Target, the copper-sensing transcriptional repressor CsoR from Bacillota: MSEKHTHNHNHKNTKAVVNRLSRAIGHLEAVKKMVEEGRDCSEVLIQVSAVKSAINNIGKIILKDHIENCVVDAIETGDEEVVKQLNQAIDKFIK

Starting binder, an 87-residue minibinder: NKKKKKKKRKKRLEKIDRLVDKAYKKLFKQMIEDLKAVRKAKKGSKDDSVTKILSIMVEEIEEDMEDLKDAHKAFVKRMKKVIKKLD

A model of the two together, with the target as the first chain:
Amino acid sequence: MSEKHTHNHNHKNTKAVVNRLSRAIGHLEAVKKMVEEGRDCSEVLIQVSAVKSAINNIGKIILKDHIENCVVDAIETGDEEVVKQLNQAIDKFIK
Amino acid sequence: NKKKKKKKRKKRLEKIDRLVDKAYKKLFKQMIEDLKAVRKAKKGSKDDSVTKILSIMVEEIEEDMEDLKDAHKAFVKRMKKVIKKLD
């Protein structure tokens, strides 16, 4: 095997992404329960902020996979345009 | 001319190298911020079940950051080889 079996596109990390999504859903359900119980607003907001950050991290896993795919194409063609577009997508996401 | 084509391709690959490096660094920087927010929520949590979820999230984000770092290192090694072949 001359290559590493890592030629999958945007779905390379599908299982990891699904797992992280399941974690975030579980966390969000716990936060919902805190609200239902009348927990303090600032305590809830800290937890909501953490759910937001967990979701943002999932987006970065997806973008990491995208970088790996773009690199293969860019090296083969010598065309930097796909990498420029990748950086633009990253900038839009992290704003 | 063969030599001229190699020099042109080398310059384009060097630009690609810088752009990809920038992409990896942007993601890592933002993952640091994600980890900080989750750690803050874990530290402030008064609920055992929430704290357990957050502990797993911390470990998962730390793993994701390490995976990103490894991917970046692999890219650096690959690009050095590719450019060296054009010298």

The binder lays two helices across a mostly helical site. Helix 1 runs along the target's Ile67, Val71, Val83 and Ile90, then past Lys60 and Asn57. Helix 2 faces the target's Arg20, Arg23 and His27 at one end and Ile75 at the other. All structures and effects here are computed predictions, judged at the interface, rather than measurements.

## Mutant 1: Q30E

Binder Gln30 rests against target Lys60 and Ile94. In this model, Q30E appears to leave the binder better at binding the target. Glu30 keeps both neighbours and adds a backbone hydrogen bond with Lys60, while binder Lys26 trades target Asn87 for Ile94. These small shifts do not clearly explain the gain. Q30E is carried forward.

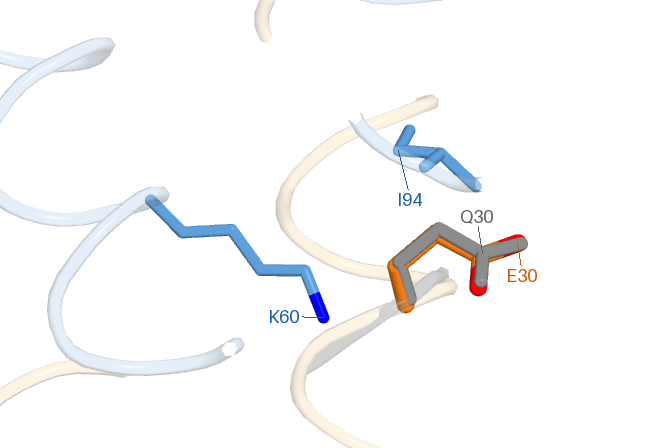
Q30E beside target Lys60 and Ile94, with the old side chain gray, the new one orange and target residues blue. In every panel, a dashed line is a polar contact in that particular model; the text goes by what most predictions agree on, which may be fewer bonds.

## Mutant 2: R12F

Binder Arg12 only grazes target Gly78 and Glu80. With R12F, the binder is predicted to bind about equally well. The ring covers target Ala74, Gly78, Asp79, Glu80 and Val83, but binder Lys15 and Ile16 each give up some packing, perhaps cancelling the benefit. The running best stands.

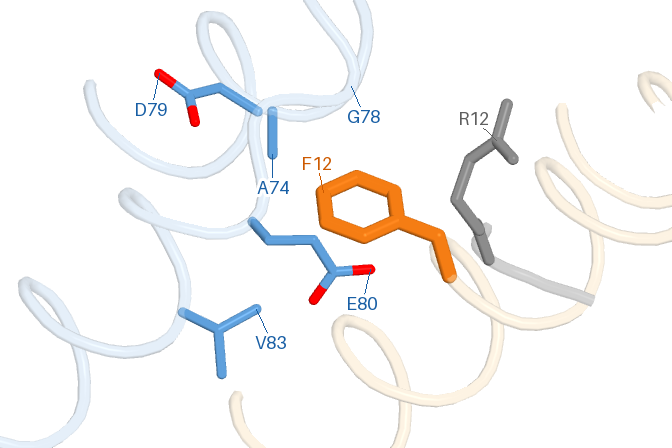
R12F with target Ala74, Gly78, Asp79, Glu80 and Val83.

## Mutant 3: Y24M, D34T, E60K, R78M

Binder Tyr24 and Arg78 touch target Ile67 and Ile75, respectively. Binder Asp34 bonds to target Asn57 and Lys60, and binder Glu60 pairs with target Arg23. When these mutations are applied, predicted binding weakens sharply, and no reliable pose emerges. A lysine facing target Arg20 and Arg23 plausibly repels them, though no mutation is isolated. All are dropped.

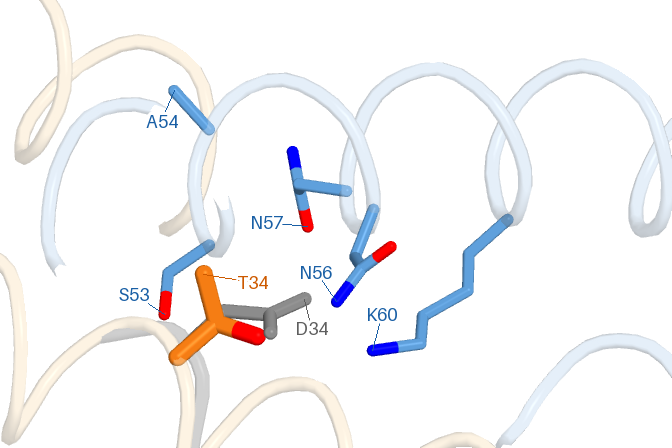
D34T, laid onto the earlier design's pose, near target Ser53, Asn57 and Lys60.

## Mutant 4: A41F, D47I, L54R, M79Q

Binder Ala41 makes a backbone hydrogen bond with target Gln47, and binder Asp47 brushes target Arg39. Binder Leu54 and Met79 lean on target His27 and Ile75, respectively. Relative to the running best, predicted binding deteriorates greatly. The binder cannot be placed with confidence, so crowding by its larger Phe41 and Arg54 is only a guess. The set is discarded.

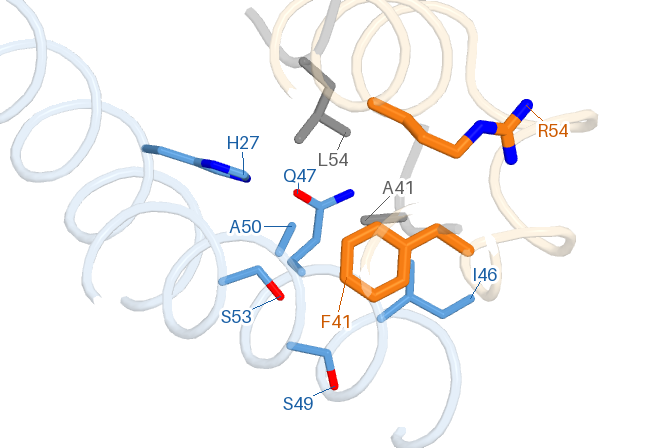
A41F and L54R with target His27, Ile46, Gln47 and Ala50.

## Mutant 5: L19I, K40F, E60D, V76E

Binder Leu19 meets target Glu80, Val83, Lys84 and Asn87, and binder Glu60 pairs with target Arg23. Binder Lys40 skims target Ile46, while binder Val76 has no steady partner. In this model, the mutant appears worse at binding. Phe40 settles against Ile46 and Asp60 bridges target Arg20 and Arg23, but Ile19 keeps only Val83 and Lys84. Binder Ala23 and Leu27 also lose hydrophobic contacts, so helix 1 may sit less snugly. Nothing is kept.

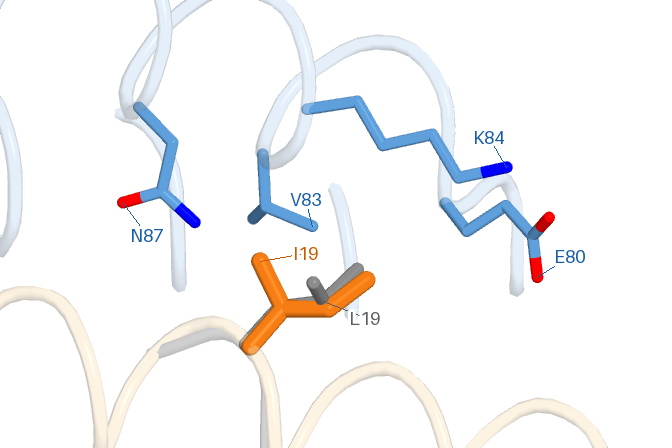
L19I with target Glu80, Val83, Lys84 and Asn87.

## Mutant 6: I16L, D34N, M57E, A74R

Binder Ile16 touches target Ala74, Gly78 and Glu80, and binder Asp34 bonds to target Asn57 and Lys60. Binder Met57 lies against target Arg23, Ala24, His27 and Ala54; binder Ala74 makes no lasting contact. With these mutations, the binder is expected to bind better.

Leu16 contacts target Ala74 and Val83. Asn34, whose amide can both donate and accept hydrogen bonds, bonds to target Asn56 and Asn57. Glu57 hydrogen-bonds to target His27, and Arg74 pairs with target Glu68. Binder Leu19 and Ala23 also reach target Ile90. Any of these could contribute, and all four mutations are carried forward.

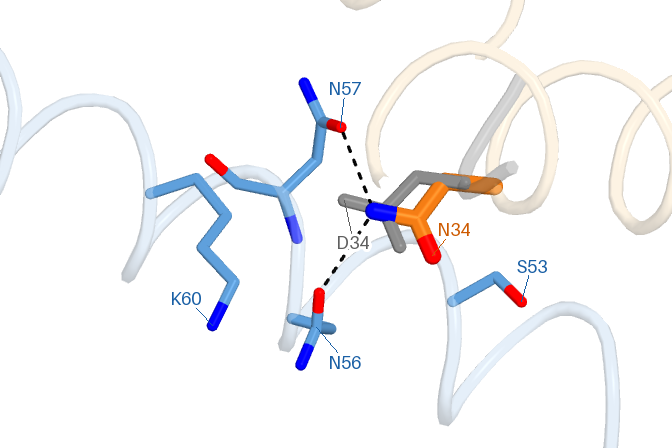
D34N with target Ser53, Asn56, Asn57 and Lys60.

## Mutant 7: L16V, I61Y

Binder Leu16 touches target Ala74 and Val83, and binder Ile61 touches target Asn57. When both are replaced, modelled binding weakens greatly. Val16 shifts to target Gly78 and Glu80, Tyr61 hydrogen-bonds to the backbone of target Ser53 and Ala54, and binder Leu19 and Ala23 lose target Ile90. Either the shorter valine or the bulky tyrosine could displace helix 1. Both are dropped.

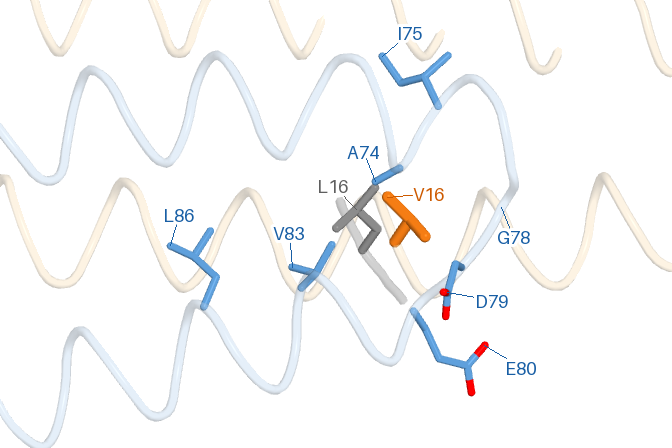
L16V with target Ala74, Gly78, Glu80 and Val83.

## Mutant 8: R12F, G44V

Binder Arg12 lies at the fringe of target Gly78 and Glu80, and binder Gly44 has no regular partner. Relative to the running best, predicted binding improves. Phe12 covers the same patch as in mutant 2, Val44 meets target Ile46, and binder Lys15 regains a salt bridge with target Glu80. R12F alone was neutral earlier, so the gain may come from Val44, the changed background or the combination. Both are carried forward.

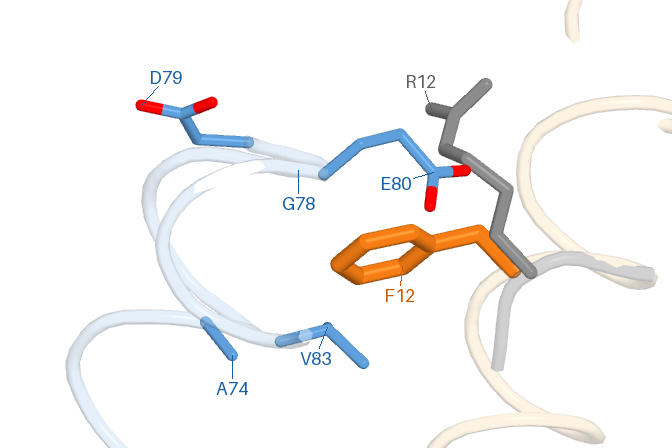
R12F with target Ala74, Gly78, Asp79, Glu80 and Val83.

## Mutant 9: K26Q, D64S

Binder Lys26 touches target Ile94; binder Asp64 engages target Arg20, Asn57 and Ile61. In this model, the mutant appears no better or worse at binding. Gln26 keeps Ile94, and Ser64 loses only the Arg20 salt bridge. Binder Glu63 picks that up, which may compensate. The running best stands.

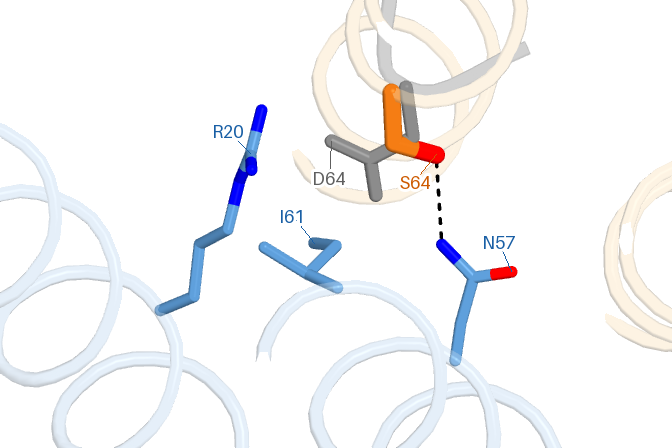
D64S with target Arg20, Asn57 and Ile61.

## Mutant 10: V50I, E60D

Binder Val50 lightly touches target His27, Ala30 and Gln47, while binder Glu60 bridges target Arg20 and Arg23. With these mutations, the binder is predicted to bind about as well. Ile50 reaches target Ala30 and Met34, and Asp60 keeps both bridges, suggesting that either acid fits. Neither mutation is kept.

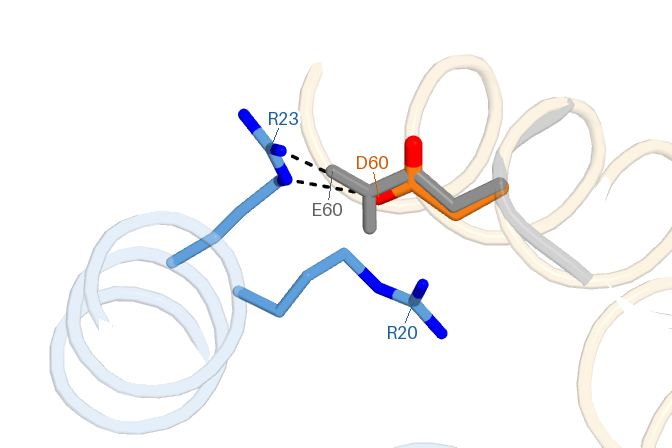
E60D with target Arg20 and Arg23.

## Mutant 11: E30I, M79I

Binder Glu30 now forms a salt bridge with target Lys60 and hydrogen-bonds to the backbone of target Lys95. Binder Met79 touches target Ile75. When both become isoleucine, modelled binding stays about level. Ile79 keeps Ile75, and Ile30 lies against target Lys60, Ile94 and Lys95, so packing may substitute for the polar bonds. The running best stands.

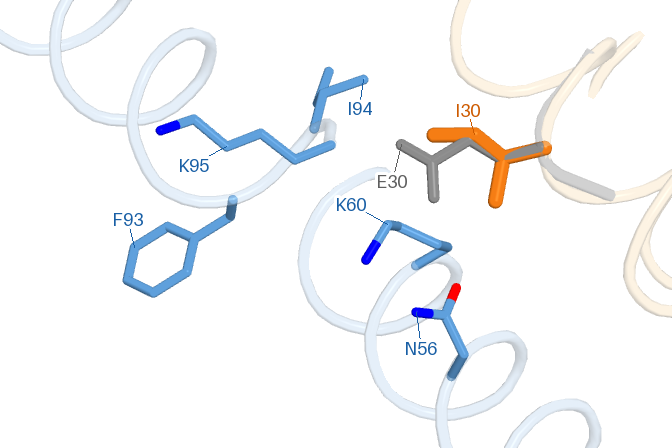
E30I with target Lys60, Ile94 and Lys95.

## Mutant 12: E30V, E60Y

Binder Glu30 pairs with target Lys60, and binder Glu60 with target Arg20 and Arg23. Relative to the running best, predicted binding is essentially unchanged. Val30 touches target Lys60 and Lys95, while Tyr60 lies against both arginines and hydrogen-bonds to Arg23. Neither negative charge seems essential. The pair is set aside.

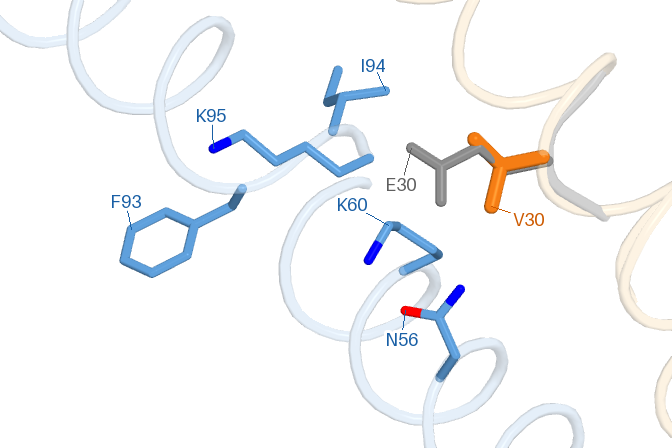
E30V with target Lys60, Ile94 and Lys95.

## Mutant 13: S45D

Binder Ser45, in the loop, hardly reaches target Gln47. In this model, S45D appears to leave binding about the same. Asp45 is just as peripheral, which probably explains the lack of effect. It is not kept.

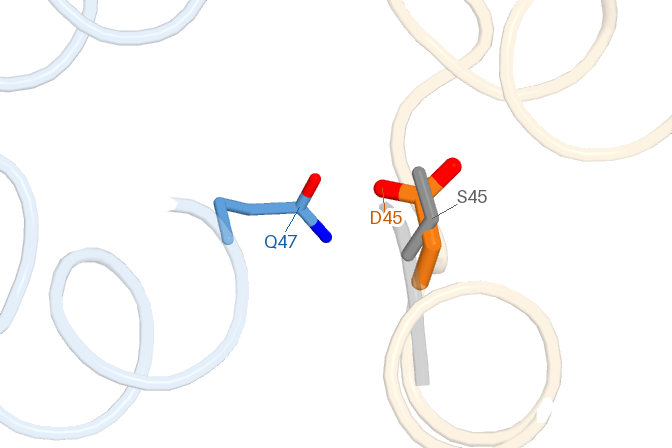
S45D near target Gln47.

## Mutant 14: L68V

Binder Leu68 rests on target Lys64. If L68V is made, the binder is expected to bind about equally well. Valine keeps the contact, and binder Leu27 joins it, so the longer side chain seems dispensable. The running best stands.

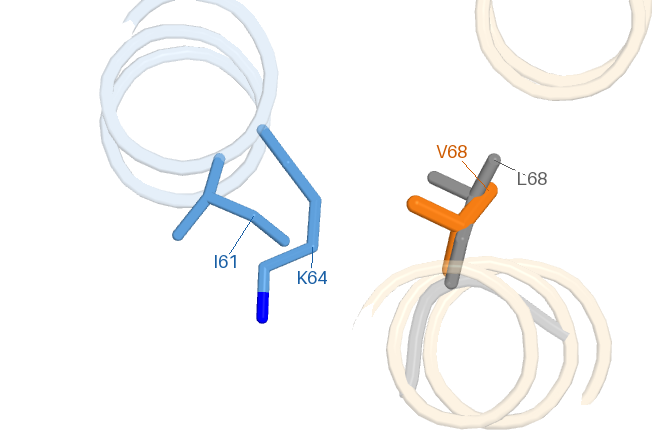
L68V with target Ile61 and Lys64.

## Mutant 15: L16W, V20F, L54N, V82R

Binder Leu16, Val20 and Leu54 touch target Ala74, Val71 and His27, respectively; binder Val82 grazes target Ile75. When these mutations are applied, predicted binding weakens. Trp16 and Phe20 spread widely over the surface around target Val83, Asn54 bonds to target Gln47, and Arg82 pairs with target Glu76. However, binder Phe12 loses target Ala74, and binder Leu19 loses target Leu86 and Ile90. The large rings may displace their neighbours. All four are dropped.

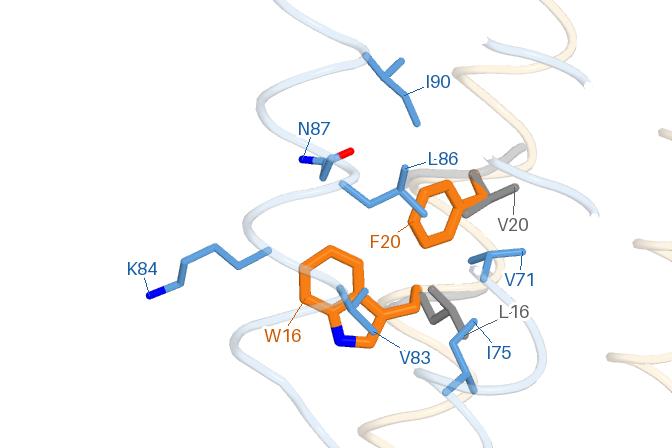
L16W and V20F with target Val71, Ile75, Val83, Leu86 and Ile90.

## Mutant 16: E57Q

Binder Glu57 touches target Arg23 and Ala54 and hydrogen-bonds to target His27. Relative to the running best, predicted binding holds steady. Gln57 keeps the His27 bond, suggesting that the charge matters little. Glu57 stays.

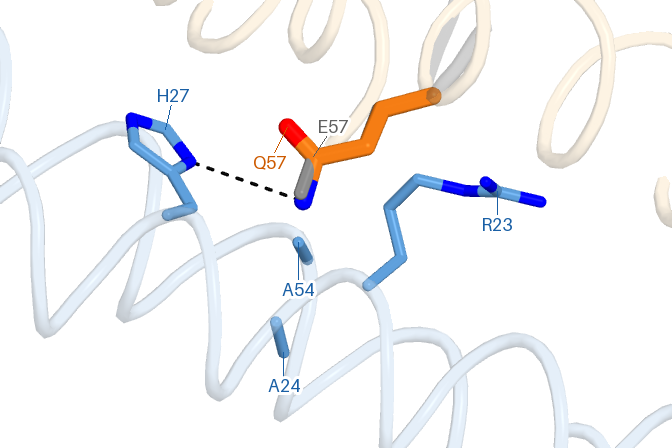
E57Q with target Arg23, Ala24, His27 and Ala54.

## Mutant 17: V20I, R78Y

Binder Val20 touches target Val71, and binder Arg78 touches target Ile75. In this model, the mutant appears to bind no better or worse. Both contacts survive and Ile20 adds target Leu86, but binder Arg74 loses its bridge to target Glu68. Gains and losses may balance. Neither mutation is kept.

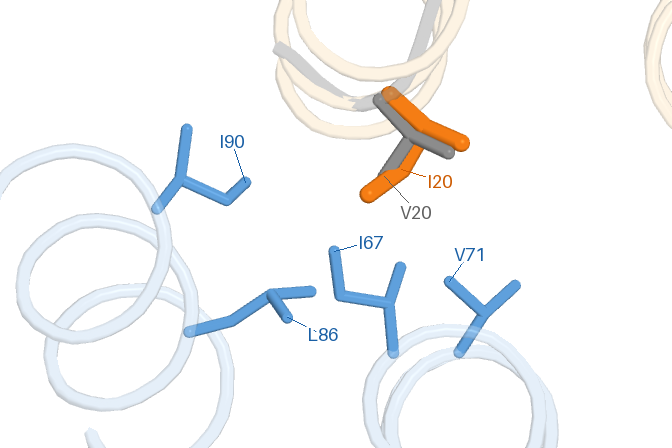
V20I with target Ile67, Val71, Leu86 and Ile90.

## Mutant 18: N34S, K46N

Binder Asn34 hydrogen-bonds to target Asn56 and Asn57, while binder Lys46 skirts target Arg39 and Glu43. With these mutations, the binder is predicted to bind worse. Asn46 remains marginal, and Ser34 exchanges both bonds for one to the backbone of target Ser53. Serine's short reach is the likelier cause, though it is not isolated. Both are dropped.

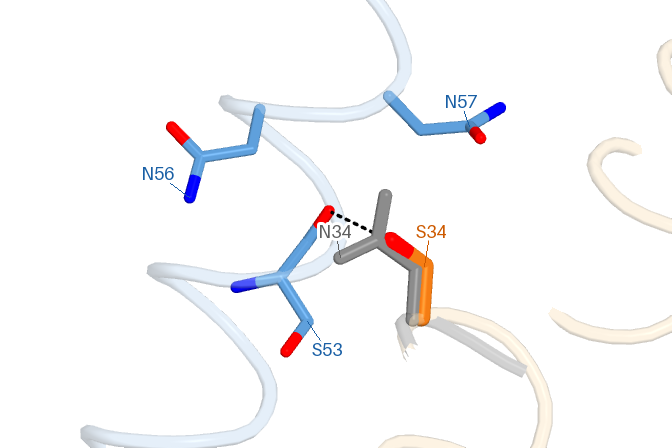
N34S with target Ser53, Asn56 and Asn57.

## What the target wants

The overall best is mutant 8, predicted to bind far better than the start. It carries R12F, I16L, Q30E, D34N, G44V, M57E and A74R.

Final binder: NKKKKKKKRKKFLEKLDRLVDKAYKKLFKEMIENLKAVRKAKKVSKDDSVTKILSIEVEEIEEDMEDLKDAHKRFVKRMKKVIKKLD

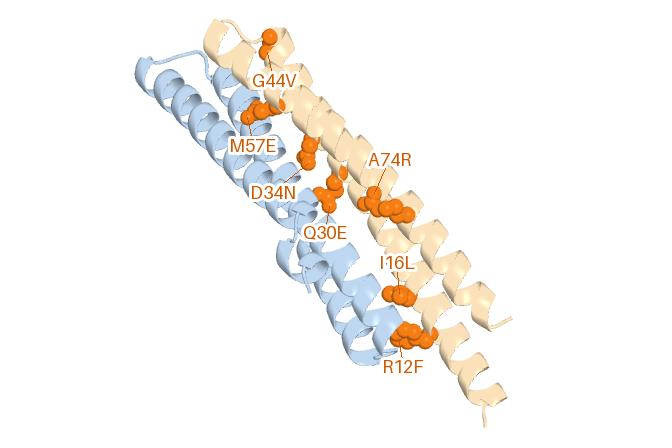
The final complex, target pale blue and binder pale orange, with side chains that differ from the start as orange spheres.

The predictions favor a close-fitting hydrophobic face on helix 1. Binder Phe12 covers the patch around target Gly78, while binder Leu16, Leu19, Val20 and Ala23 follow target Ala74, Val71, Leu86 and Ile90. Binder Val44 adds contact with target Ile46.

Elsewhere they favor hydrogen bonding: asparagine at binder position 34 for target Asn56 and Asn57, and glutamate or glutamine at 57 for target His27. Binder position 60 accepts an acid or tyrosine against target Arg20 and Arg23. Position 30 prefers glutamate to glutamine, yet tolerates isoleucine or valine.

The changes to avoid are less certain, because each came with others. They include lysine at binder position 60, serine or threonine at 34, valine at 16, tyrosine at 61, bulky replacements at 41 and 54, and large rings at 16 and 20 together. Added contacts alone do not ensure better predicted binding, especially when helix 1 loses its hold on target Ile90.